Student: The target is hemolysin-coregulated protein from Thiotrichales, possibly a single domain of it: MAIYLDYEGIQGSVTAAGYQGMTELRHFKFGVLRKVSMKTGEMANRERSLPVFSPVYIEKRMDTATMDLFRSSVVGSQGKRATVHFVSTGNHQLIEYMAYTLENCLISDYLIYDSEFNQVPHEKMQLSYTSLLVSHTVRGANNQAVATQRYGYHLATATSL

The starting design is a 71-residue minibinder: GELTDEQLEELEELVEELEEAAEDVEGYDDFEEVMDAADKIYELFQKHIDPDKLILIVSNPDFNMVFFFAN

How does it sit?

Tutor: Its second strand runs along a target strand, with binder N64, V66, F68 and A70 making backbone hydrogen bonds to target R34, V32, F30 and F28. Its second helix lies alongside, where binder F31 covers target G31, V32 and L33, and binder D39 forms a salt bridge with target K29. All structures and binding effects here are computed, and none has been tested experimentally.

Student: What does K53E+N64D do?

Tutor: Predicted affinity is higher, and this variant becomes the baseline. Binder D64 keeps its backbone bond to target R34 and adds a salt bridge to target R48. On the first strand, binder K53 only grazed target Y97, whereas E53 hydrogen-bonds to it and rests against target M1. Either mutation could be responsible.

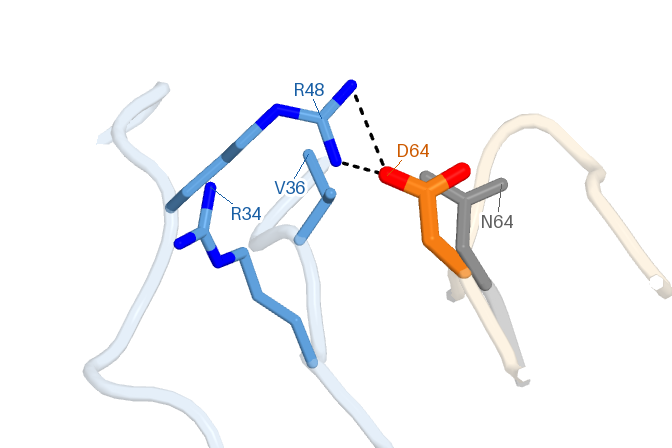
Binder N64D near target R34, V36 and R48, with the old side chain gray, the new one orange and target residues blue. These views use one predicted model apiece and draw its polar contacts as dashes; the description keeps to bonds found in a majority of the models.

Student: And E32I+N71S?

Tutor: It underperforms in silico, so the baseline stays. Helix position 32 only brushes target Y57 with either side chain. At the binder's tail, S71 touches target H27 without the hydrogen bond N71 made, and binder A70 loses a backbone bond to that histidine. A looser tail may be the cost.

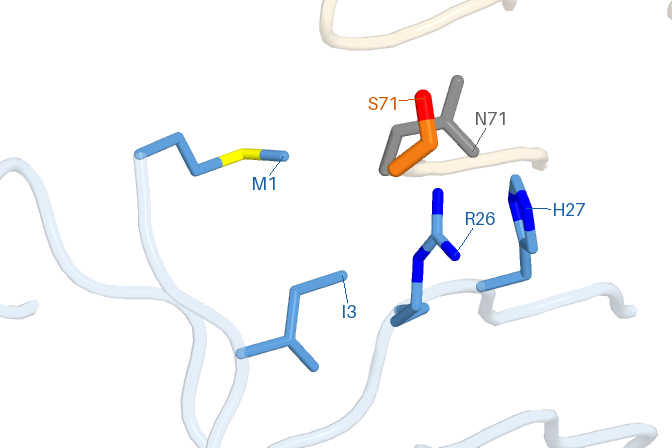
Binder N71S beside target R26 and H27.

Student: What about E32M+D64L+F68Y+F69N?

Tutor: That is a large predicted loss, with no reliable placement of the binder. Three mutations fall on the pairing strand. Leucine cannot keep binder D64's salt bridge, asparagine removes the ring lying against target H27 and K29, and tyrosine adds a hydroxyl where binder F68 nestled among target F28, F30, F86, M98 and Y100. Each is a plausible cause.

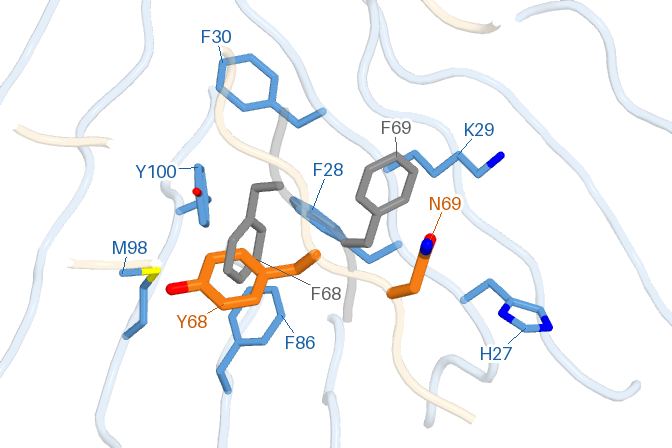
Binder F68Y and F69N with target H27, F28, K29, F30, F86, M98 and Y100.

Student: How does D30E+E43R+F63Y fare?

Tutor: It comes out behind in the prediction. Binder position 30 has no lasting target contact either way, R43 hardly reaches target H27 and E59, and Y63 lies on target K35 as phenylalanine did. Meanwhile binder D39 and Y42 lose their packing on target K29 and H27, respectively, which may explain the decline.

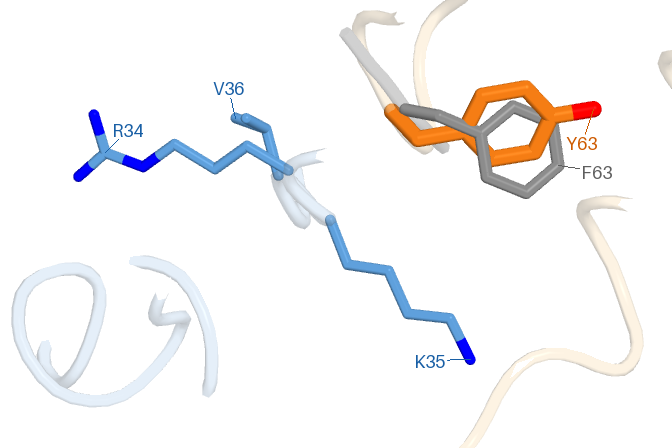
Binder F63Y beside target R34, K35 and V36.

Student: And Y28L+E43R+F63Y+N71S?

Tutor: This combination outperforms in silico and is the new baseline. Binder L28 gives up tyrosine's contact with target P55. Binder R43 now hydrogen-bonds to target H27 and forms a salt bridge with target E59, a partner that glutamate would repel. Binder Y63 spans target L33 and K35, and S71 bonds to target H27 and the R26 backbone. Binder D36 and D39 also gain polar links to target K29 and H27, respectively. Three of these mutations appeared in losing variants, so context seems to matter, though nothing isolates Y28L.

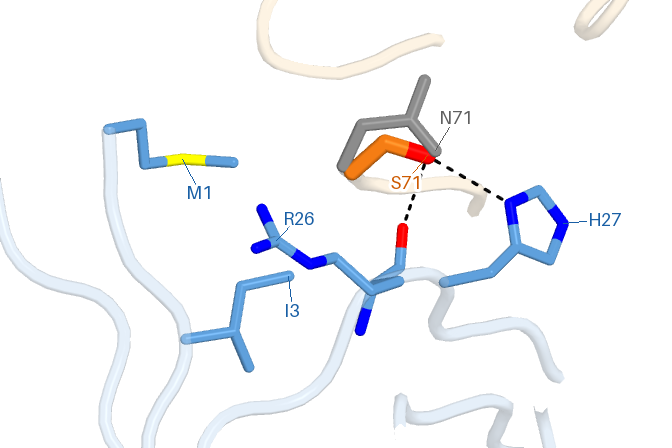
Binder N71S next to target R26 and H27.

Student: What happens with L28I+Q46Y?

Tutor: Predicted affinity is much lower. Binder I28 reaches target P55, which leucine did not, while position 46 stays off the target. But binder D36 loses its salt bridge to target K29, and E32 its hydrogen bond to target Y57. The helix may be settling differently, at the expense of its polar contacts.

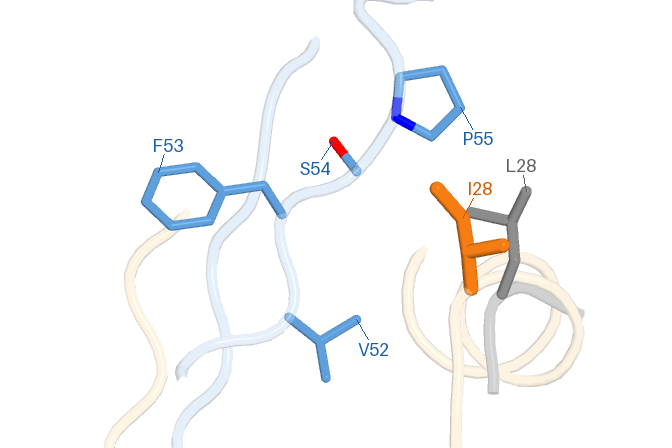
Binder L28I near target V52, S54 and P55, with the old binder laid onto the new pose.

Student: And P61K+D62K, in the loop before the pairing strand?

Tutor: The pair is computed to be unfavorable. Binder K61 is as peripheral as the proline, and K62 keeps the backbone bond to target V36 while adding contact with target M38. The losses lie farther off, in the helix's polar links to target H27, K29 and Y57, and the local contacts don't explain them.

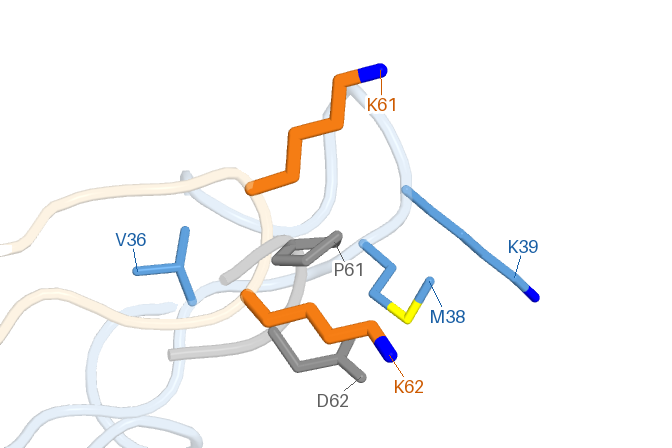
Binder P61K and D62K near target V36, M38 and K39.

Student: What does E32K+S71N give?

Tutor: A large predicted loss. Binder K32 lacks glutamate's hydrogen bond to target Y57, and N71 holds target H27 but releases the R26 backbone. Binder D36's salt bridge goes too. An extra positive charge on the helix facing target K29 may be unwelcome, but the two mutations cannot be separated.

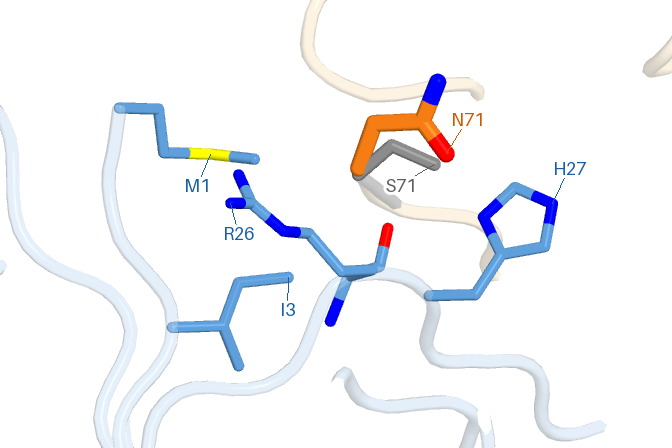
Binder S71N beside target R26 and H27.

Student: How about Y42L+D64Y?

Tutor: It falls far behind in the prediction. Binder Y42 rested on target H27, and the shorter leucine makes no lasting contact. Binder Y64 keeps the backbone pairing but shifts its packing from target V36 to R34, and removes an acid from an arginine-rich patch. The helix also loses polar links to target H27, K29 and Y57.

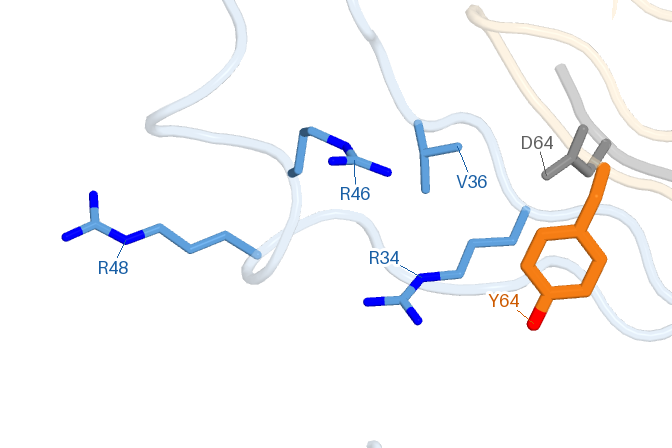
Binder D64Y among target R34, V36, R46 and R48.

Student: And F31L+F69L?

Tutor: This variant underperforms badly in silico. Binder F31 covered target G31, V32 and L33, but leucine reaches only L33. Glycine leaves the target's backbone exposed, which probably suits a broad, flat ring. Binder L69 still touches target K29, so position 31 is the likelier cause, though that is an inference.

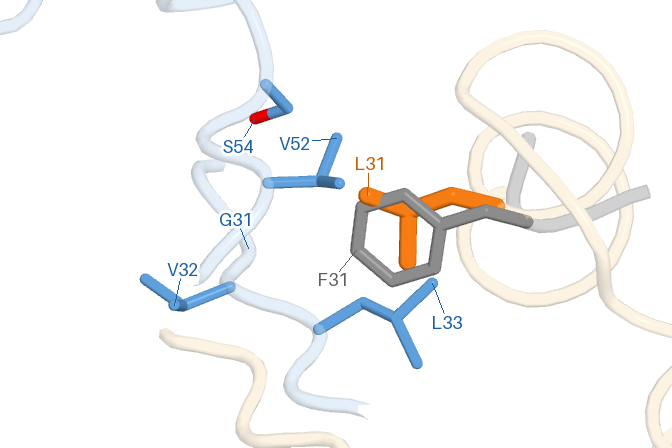
Binder F31L over target G31, V32 and L33.

Student: What about F67Y+A70S?

Tutor: It is computed to be strongly unfavorable, and no dependable bound arrangement emerges. Binder F67 lay lightly against target F30 and G31, while A70 paired with target F28 and packed against F86. Each mutation adds a hydroxyl to the pairing strand, and burying one without a hydrogen-bond partner could be costly.

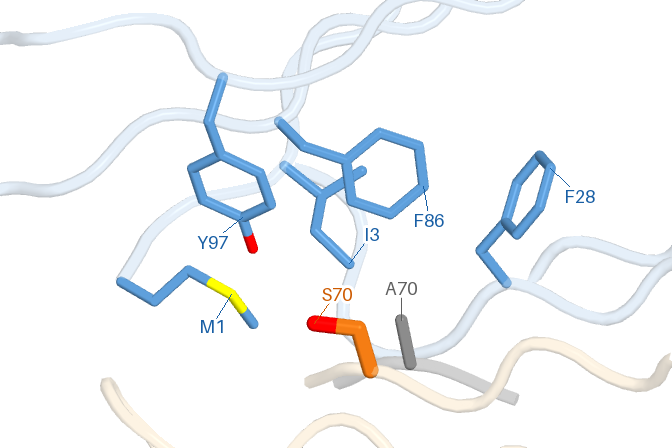
Binder A70S near target I3, F28 and F86.

Student: How does V15I+E32I+I57K turn out?

Tutor: It is a predicted gain and becomes the baseline. Binder I32 replaces glutamate's hydrogen bond to target Y57 with nonpolar packing, a natural fit for an aromatic ring. Binder F31 also picks up target S54, and F67 settles on target G31. Binder positions 15 and 57 stay clear of the target but could act through the fold. E32I was in an earlier losing variant, so it cannot simply take the credit.

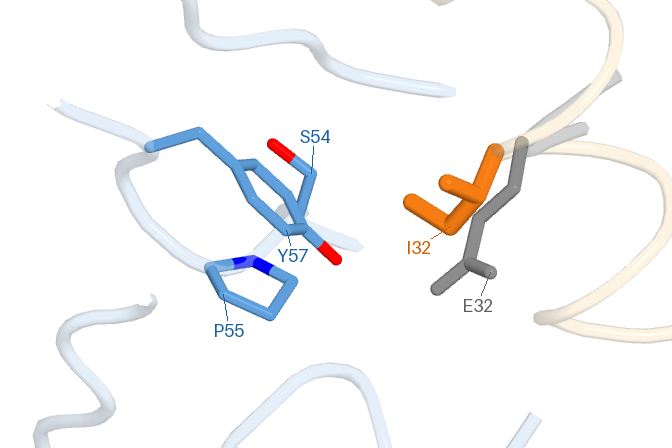
Binder E32I beside target S54, P55 and Y57.

Student: And Y42F+P61K+D62K?

Tutor: Predicted affinity is essentially unchanged, so the baseline stays. Binder F42 lies on target H27 as tyrosine did, suggesting that the ring matters more than the hydroxyl. Binder K61 remains marginal, and K62 keeps the backbone bond to target V36. The lysine pair has now appeared twice without a predicted benefit.

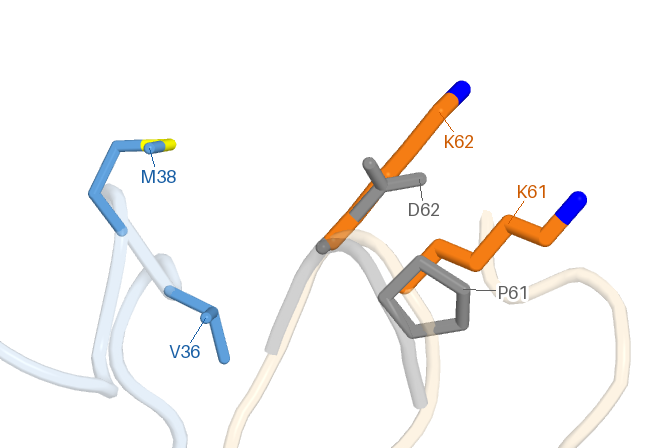
Binder P61K and D62K near target V36 and M38.

Student: What does Q7G+I32G+E33P+Y63F do?

Tutor: It comes out behind in the prediction. Binder G32 gives up most of the contact with target Y57, and F63 keeps target K35 but loses L33. Binder positions 7 and 33 do not engage the target, yet glycine and proline tend to destabilize helices. That might be why binder D36, D39 and Y42 lose contacts around target K29 and H27.

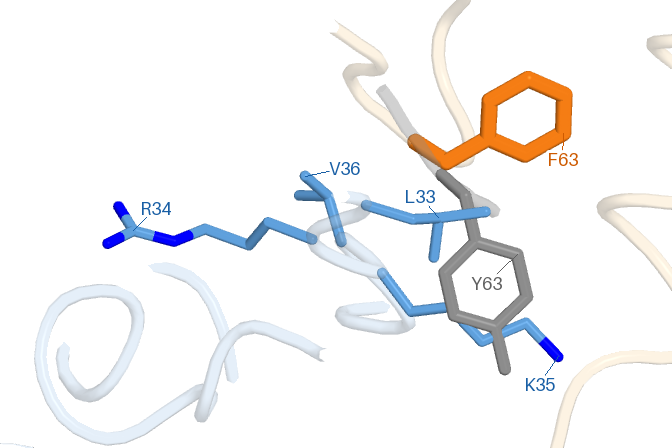
Binder Y63F beside target L33 and K35.

Student: And L28T+F31W+R43N+S71I?

Tutor: Predicted affinity is far lower, and the binder finds no convincing position. Binder L28 had no lasting contact to lose, but tryptophan may be too bulky for F31's site. Asparagine cannot reproduce binder R43's salt bridge to target E59, and isoleucine lacks S71's hydrogen-bonding hydroxyl. The blame cannot be divided.

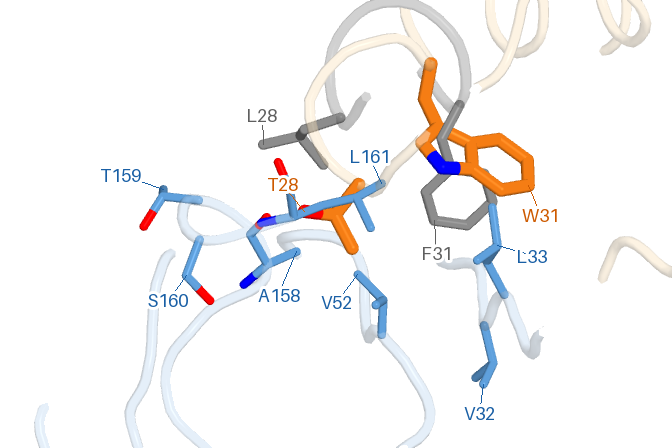
Binder F31W and L28T near target V32, L33 and V52, with the variant laid onto the earlier design's pose.

Student: What about F31Y+I32T?

Tutor: It is strongly unfavorable in the prediction. Binder Y31 gains hydrogen bonds to the backbone of target G31 and V32, but T32 only skims target Y57 where isoleucine packed against it. Binder D36 and D39 lose their polar links to target K29 and H27. Accommodating the hydroxyl may displace the helix, or threonine may support it poorly. Added hydrogen bonds do not guarantee a better prediction.

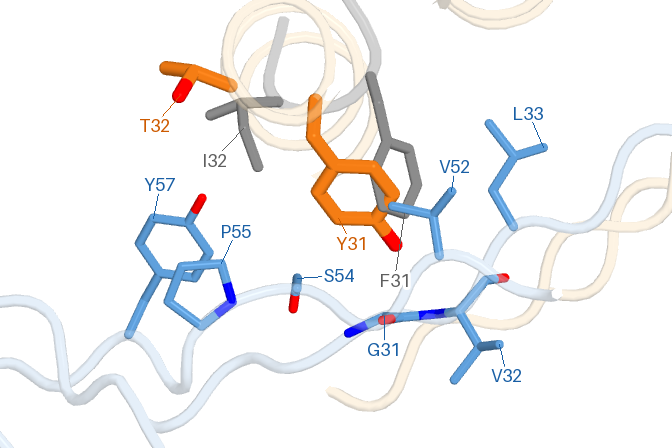
Binder F31Y and I32T with target G31, V32, L33 and Y57.

Student: Which design is best overall?

Tutor: The baseline carrying V15I+Y28L+E32I+E43R+K53E+I57K+F63Y+N64D+N71S comes out far ahead of the start in the prediction, with a confidently modelled interface. Its sequence is: GELTDEQLEELEELIEELEEAAEDVEGLDDFIEVMDAADKIYRLFQKHIDPDELILKVSNPDYDMVFFFAS

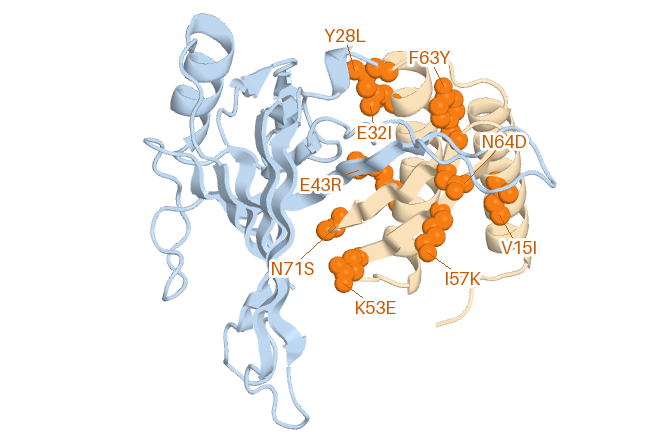
The final complex, with the target pale blue, the binder pale orange and side chains that differ from the start as orange spheres.

Student: So what does this target want from a binder?

Tutor: The predictions favor a strand, binder residues 62 to 70, paired with the target's backbone from V36 to F28. They favor keeping phenylalanine at binder 67 to 69 and alanine at 70, with F68 and A70 against target F86. The best design flanks these with Y63 over target L33 and K35, an acid at 64, and S71 bonded to target R26 and H27.

On the helix, they favor phenylalanine at binder 31 over target G31, and nonpolar I32 and M35 against target Y57. Binder acids at 36 and 39 meet target K29, a ring at 42 covers target H27, and R43 reaches target E59. Most of these preferences are inferred from combined mutations.

The predictions argue against polar substitutions at binder 67 to 70, replacing binder F31, putting glycine or proline in the helices, and gaining contacts near target V52 at the cost of the polar network around target H27 and K29.